User: A lone tryptophan sits among the leucines and arginines of a helical patch on a family 2 glycosyl transferase from Geodermatophilaceae. I have a 63-residue minibinder designed against that patch.

Target: MREPRVTVVIATRDRRASLLRTLARLGGDVPVVVVDNASTDGTAAAVRSAHPDVEVLELPANTGAVARTHGVRLARTPYVAFADDDSWWEPGALETAADLLDAHPEVAVVVGRVRMAADGREDAVTRKHRRALLGRSPAGPDVLSWPAFAAVVRRDAHLAVGGFSPLLFFGGEEHLLALDLATAGWQQVFTEDVVAWHGPAGPDRPTPTRWALQTRNDVLVDWLRRPLPVALAATGRLTRRAMREPAARRALAGLLRRLPAALRQRRPVPAGVEQRFATAQRPLAQSTS

Starting binder: MSFRDYFRGLSEEDRIEAAKIILPDLEEALEYLKKSGDPGDEDFIKILEETISEIRSYLKSKE

Predicted starting complex, target first:
């Protein structure tokens, strides 16, 4: 009988019912940390009542994705699996991910397949990872992006690079962390042998508010870590969209307010990491032959 | 907040380059939005005006 190697970390805000359903799916065999991003719907009390073995950290304010890093800090296992309040890991997946991480000490992130609970289909990110556009490490295809809820991370690697960024807050924040892990020399890999399920999905398209946050953050990552011409080009494109689209105006306003902080934290990645990231950012090619 | 504060992490040469590339795009966006006259854009127009004013002042100081 092994001691646990993986802790599940869930950040949540005002999603009490969904979180309780997700906790019931995870079962009792894995340590779980819930980080409550200042919910007002009774989330923390409900979790403690229904799941007394789950550790709950109540934050005094909404920290966005930084809540996940607070959970990583509390974890007492070498690995952390993230989950959303509407995602869960297939039985056996976390043991498989831990085996892969034990066998490959140079790997900081194992990302699994994402399957949608609504229809059982794999998501587009999984299909892109399978193409192995960045080549392969012994543990699997190399990646430089991944959804947090489908990732198992090496705890100490996550903390050593500083975890999720408070500047980005929420939306696309994994890109910055992936760049920082790669710059530190870590491998990040996809595997077919691990499955994460994503519960009832909302619309296929993001809301205007969600789109604005993701767009703002994509451009902030360019300013934080990518060559100046890339950041300038992305800023110009967003400015032109802002002439006609209210969500793009919101993204540009958010960018302009945060740009001084992004420049203070600016550390362009090495050229090799930039080349790989640019390759990973390309849209999926469509073939009709 | 001054333009220098916006770009504190860049060299002087890179600040001048960034300012010259960004400014015309912001000026075009401002002119377009003012012409349309939508009251919902007023807060964004103020942010653009302040940013443009700071960039222009910075570039003039480097002539």
């Amino acid at each position: 009988m092994r001691e646990p190697r993986v802790t599940v970390v869930i950040a949540t805000r005002d999603r009490r019912a969904s979180l309780l359903r997700t906790l019931a799916r995870l079962g009792g065999d894995v340590p779980v940390v819930v980080v409550d991003n200042a919910s007002t719907d009774g989330t923390a009390a409900a979790v403690r009542s229904a799941h007394p073995d789950v550790e709950v950290l109540e934050l005094p304010a909404n920290t966005g994705a930084v809540a996940r890093t607070h959970g990583v800090r509390l974890a007492r296992t070498p690995y952390v699996a993230f989950a959303d309040d509407d995602s869960w890991w297939e039985p056996g997946a976390l043991e498989t991910a831990a085996d892969l991480l034990d066998a490959h000490p140079e790997v900081a992130v194992v990302v699994g397949r994402v399957r949608m609970a609504a229809d059982g289909r794999e998501d587009a990110v999984t299909r892109k990872h399978r193409r192995a556009l960045l080549g392969r490490s012994p543990a699997g295809p190399d990646v430089l992006s991944w959804p947090a809820f489908a990732a198992v991370v090496r705890r100490d690697a996550h903390l050593a690079v500083g975890g999720f960024s408070p500047l980005l807050f929420f939306g696309g924040e994994e890109h910055l962390l992936a760049l920082d892990l790669a710059t530190a020399g870590w491998q990040q890999v996809f595997t077919e042998d691990v499955v994460a399920w994503h519960g009832p999905a909302g619309p296929d398209r993001p809301t205007p508010t969600r789109w604005a946050l993701q767009t703002r953050n994509d451009v902030l990552v360019d300013w934080l870590r990518r060559p100046l011409p890339v950041a300038l080009a992305a800023t110009g494109r967003l400015t032109r969209r802002a002439m006609r689209e209210p969500a793009a105006r919101r993204a540009l306003a958010g960018l302009l307010r945060r740009l001084p902080a992004a420049l203070r934290q600016r550390r362009p990645v090495p050229a090799g990491v930039e080349q790989r990231f640019a390759t990973a950012q390309r849209p999926l090619a469509q073939s009709t032959s | 907040m001054s333009f220098r504060d916006y770009f504190r992490g860049l060299s002087e040469e890179d600040r001048i380059e960034a300012a010259k590339i960004i400014l015309p795009d912001l000026e075009e966006a401002l002119e377009y939005l003012k012409k349309s006259g939508d009251p919902g854009d007023e807060d964004f127009i103020k942010i653009l005006e302040e940013t443009i004013s700071e960039i222009r002042s910075y570039l003039k100081s480097k002539e």

How do they fit together?

Expert: That tryptophan, target W223, meets binder F7 and I22. The binder's first helix lies against target L256, L259, P260 and L263, its second runs from L228 past L232 to M243, and its third covers R249 to R257. All structures and binding effects here are computed estimates that only experiments could confirm. Each variant is compared with the template, meaning the best design so far.

User: Binder F44, in the third helix, rests on target R249, L252 and A253. What does F44W do?

Expert: It ranks worse, and no reliable bound arrangement emerges. The larger indole may not fit the space that the phenyl ring occupies. F44 stays.

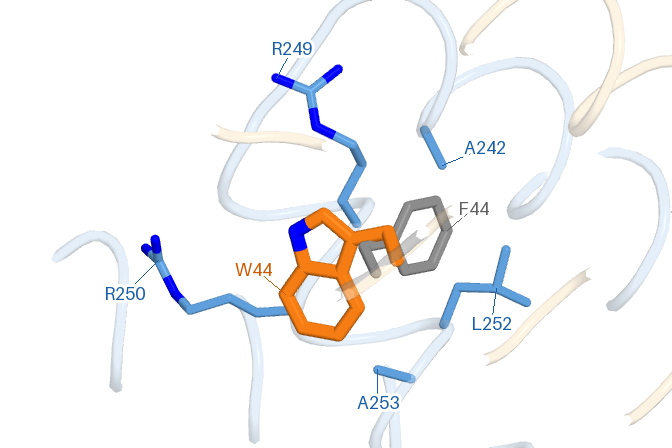
F44W is shown near target R249, L252 and A253, with the old side chain gray, the new one orange and target residues blue. Only one of the repeated predictions is pictured each time, with dashes for its possible hydrogen bonds; the description keeps to bonds found in a majority of the models.

User: What about L26Y? That binder leucine only grazes target T239 and L252.

Expert: The variant is a poorer predicted binder, and its placement is uncertain. A long, polar-tipped ring may be hard to accommodate where the second helix faces the target, so the template keeps leucine.

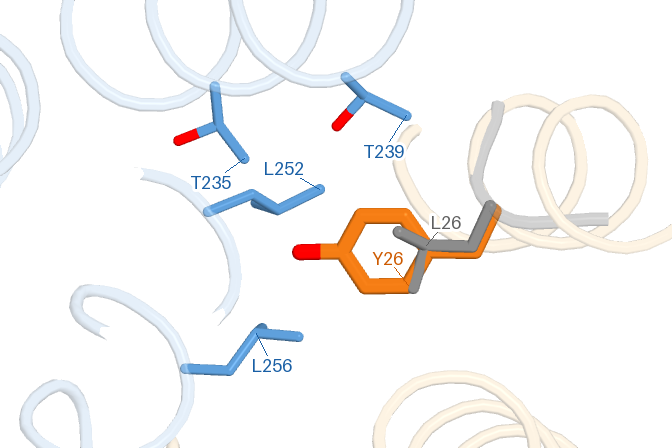
L26Y is shown with target T235, T239, L252 and L256.

User: Binder D14 lies against target L228. How does D14S fare?

Expert: Predicted binding is reduced, with no dependable model of the complex. The L228 contact alone hardly explains that. Aspartate might help stabilize the start of the binder's second helix, and it is retained.

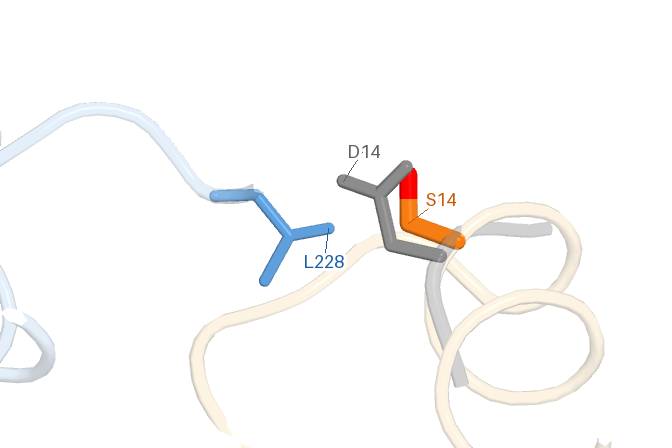
D14S is shown beside target L228.

User: In the binder's first helix, Y6 sits on target L256 and P260. What happens with Y6G?

Expert: This variant ranks far better and becomes the template. G6 only brushes target P260, L263 and R264. Elsewhere, binder F7 leaves W223, the D25 salt bridge to target R240 drops out, and binder R8 is no longer close to the like charge of R264. Removing the ring may let the helix settle more comfortably and ease that repulsion, though the contacts alone do not account for so large a gain.

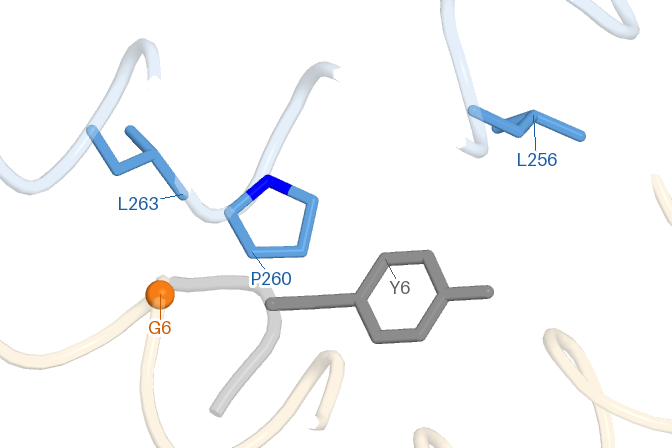
Y6G is shown with target L256, P260 and L263.

User: And D41N/I47L? Binder D41 forms a salt bridge with target R249, and I47 touches L256.

Expert: Predicted binding is improved, and both edits join Y6G in the template. N41 still lies against R249, now with a hydrogen bond in place of the salt bridge. L47 reaches target A253, L256 and R257, and binder S2 picks up P260. Leucine suits a helix and may spread better over this surface, but neither edit can be credited separately.

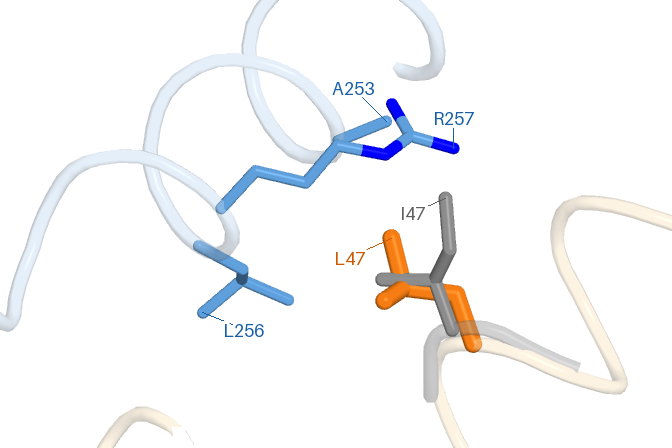
The I47L edit is shown with target A253, L256 and R257.

User: Binder F44 still covers target R249, L252 and A253. What does F44G give?

Expert: A much poorer predicted binder, with no trustworthy docked position. Glycine removes the ring and may also loosen the helix. Since tryptophan ranks worse too, this spot seems to suit a side chain of about phenylalanine's size, and F44 remains.

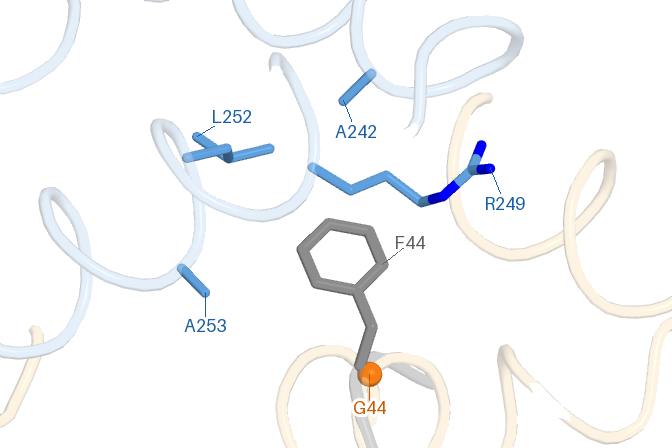
F44G is laid onto the earlier design's pose, with target A242, R249, L252 and A253.

User: Consider D25E/L47M. In this template, binder D25 touches target T239 and again pairs with R240, while L47 contacts A253, L256 and R257.

Expert: Together they rank far worse, so neither is kept. E25 makes only glancing contact with target G236 and T239 and lacks the salt bridge, while M47 holds A253 and L256 but loses R257. Binder A29 gains target M243, and S2 loses P260. Both edits preserve the general chemistry, which suggests that length and shape matter, although either could be responsible.

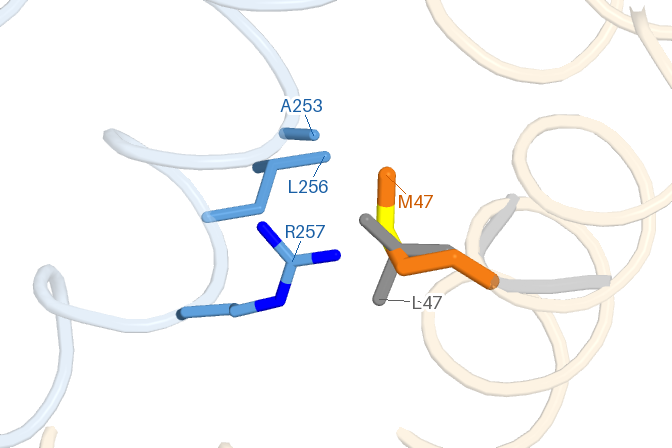
The L47M edit is shown with target A253, L256 and R257.

User: What if that same aspartate, with its T239 contact and R240 salt bridge, is changed alone, as D25F?

Expert: Predicted binding is greatly reduced. F25 lies on target G236 and T239 and cannot form a salt bridge, while binder S2 loses P260 and L47 loses L256. Those distant changes suggest that the ring nudges the whole binder out of position. D25 stays.

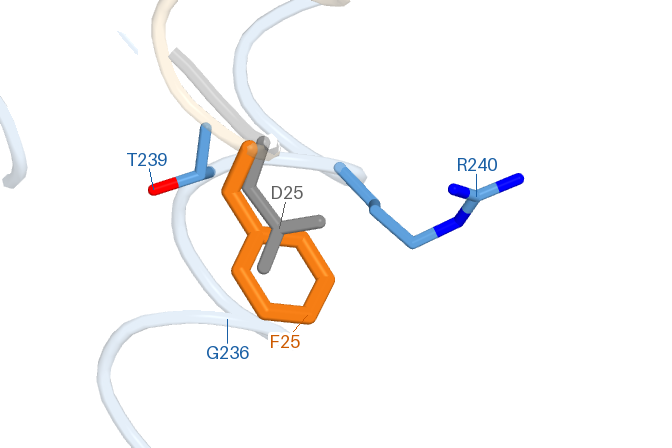
D25F is shown with target G236, T239 and R240.

User: Binder F3 has no consistent contact with the target. Does F3V matter?

Expert: Predicted binding is essentially unchanged, and so the template stands. V3 also finds no lasting contact, and binder S2 loses P260. Trading one unengaged hydrophobic side chain for another apparently costs little.

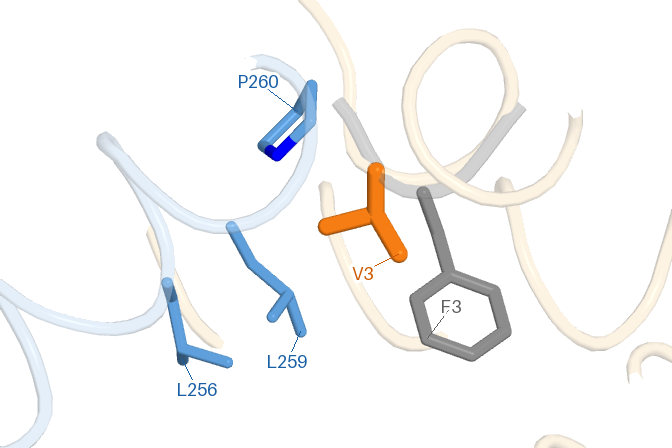
F3V is shown near target L256, L259 and P260.

User: How about A29E, where the binder's alanine lightly touches target T239 and M243?

Expert: It ranks far worse, and the complex has no convincing geometry. Target R240 is nearby, but glutamate probably crowds T239 and M243 or partly buries its charge against them. Alanine is kept.

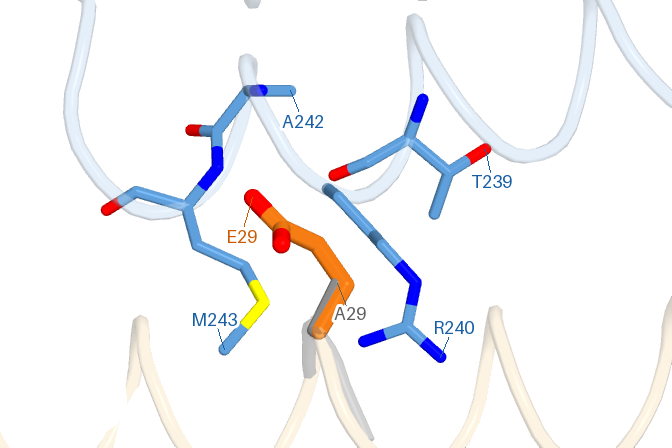
A29E is laid onto the earlier design's pose, with target T239, R240, A242 and M243.

User: Back at binder F3, which holds no steady contact, what does F3Y do?

Expert: It makes a better predicted binder and is carried into the template. Y3 hydrogen-bonds to the backbone of target L256 and rests on L259 and P260. Binder M1 gains A261 and R264, and R8 also meets R264, while S2 loses P260 and L47 loses L256. The hydroxyl probably anchors the ring in place, something neither phenylalanine nor valine can do.

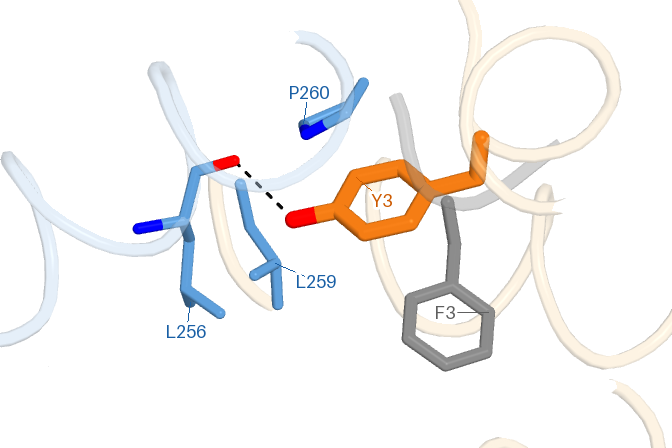
F3Y is shown with target L256, L259 and P260.

User: What about Y3S/L47P? Binder Y3 has that backbone bond plus L259 and P260, and L47 now touches target A253 and R257.

Expert: Predicted binding is sharply reduced, and the variant cannot be placed reliably. Serine is probably too short to stand in for tyrosine, and proline is likely to disrupt the third helix. Their effects cannot be separated, and both edits are dropped.

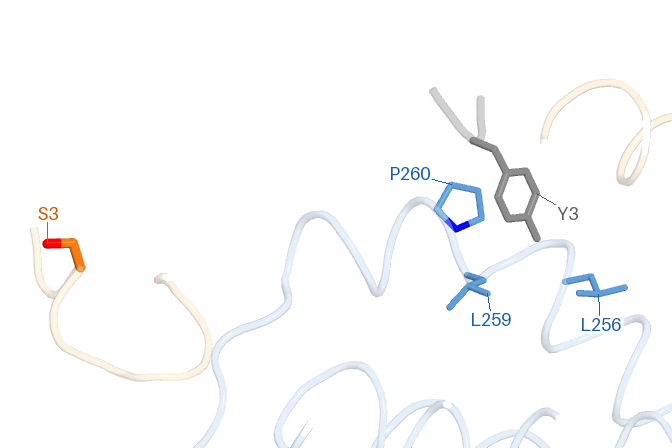
The Y3S edit is laid onto the earlier design's pose, with target L256, L259 and P260.

User: In the current template, binder D25 touches target T239 without the salt bridge. How does D25Y compare?

Expert: It is a far poorer predicted binder, so D25 remains. Y25 lies on target G236 and T239, while binder R8 loses R264 and A29 loses M243. With no salt bridge to lose here, excess bulk is the likelier explanation. That also fits phenylalanine and the paired glutamate edit, since both are larger than aspartate.

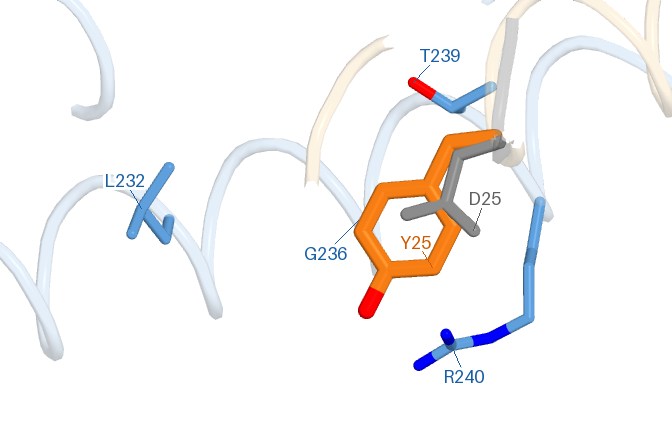
D25Y is shown with target L232, G236, T239 and R240.

User: Binder G9, at the end of the first helix, skims target L263, R264 and R266. What comes of G9A?

Expert: The variant ranks far worse and is set aside. A9 presses on R264, and binder R8 loses its contact with that arginine. The methyl group may crowd the target, or the turn out of the helix may need a backbone shape that favors glycine.

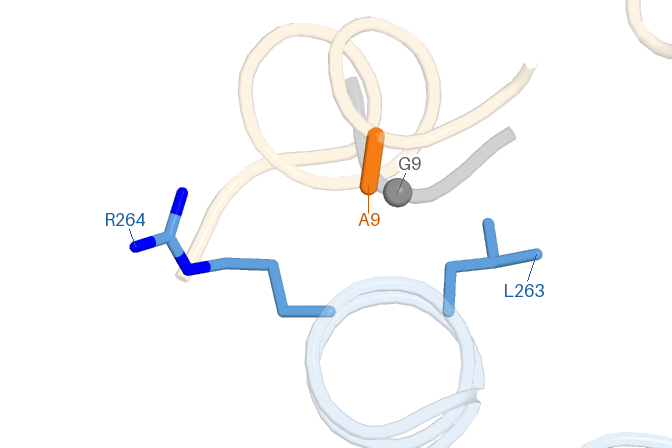
G9A is shown with target L263 and R264.

User: Which design comes out best overall?

Expert: The one carrying F3Y/Y6G/D41N/I47L, which ranks far better than the start and has a confidently predicted interface.

Final binder: MSYRDGFRGLSEEDRIEAAKIILPDLEEALEYLKKSGDPGNEDFIKLLEETISEIRSYLKSKE

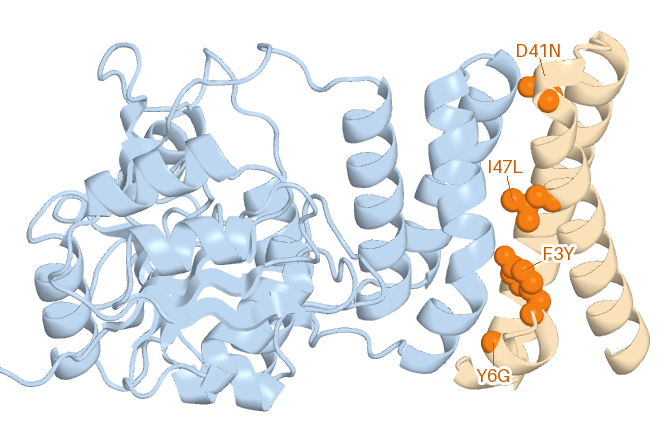
The final complex is shown with the target pale blue, the binder pale orange and the side chains that differ from the start as orange spheres.

User: So what does this target want from a binder?

Expert: The predictions favor a closely fitted, mostly hydrophobic face with a few polar anchors. On the binder's first helix, they favor tyrosine at 3, bonding to the backbone of target L256, and glycine at 6 and 9. Binder F7 and L10 cover target L263, I21 and I22 cover L232, and I22 reaches W223, though none of these four is varied here.

Along the second helix, they favor aspartate at 14, leucine at 26 and compact residues at 25 and 29, facing target T239 and M243. On the third, they favor phenylalanine at 44 against target R249, L252 and A253, with N41 and L47 supported only as a pair.

The changes to avoid are added bulk at binder positions 9, 25, 26 and 29, tryptophan or glycine at 44, serine at 14, a return to tyrosine at 6, and probably proline within the third helix.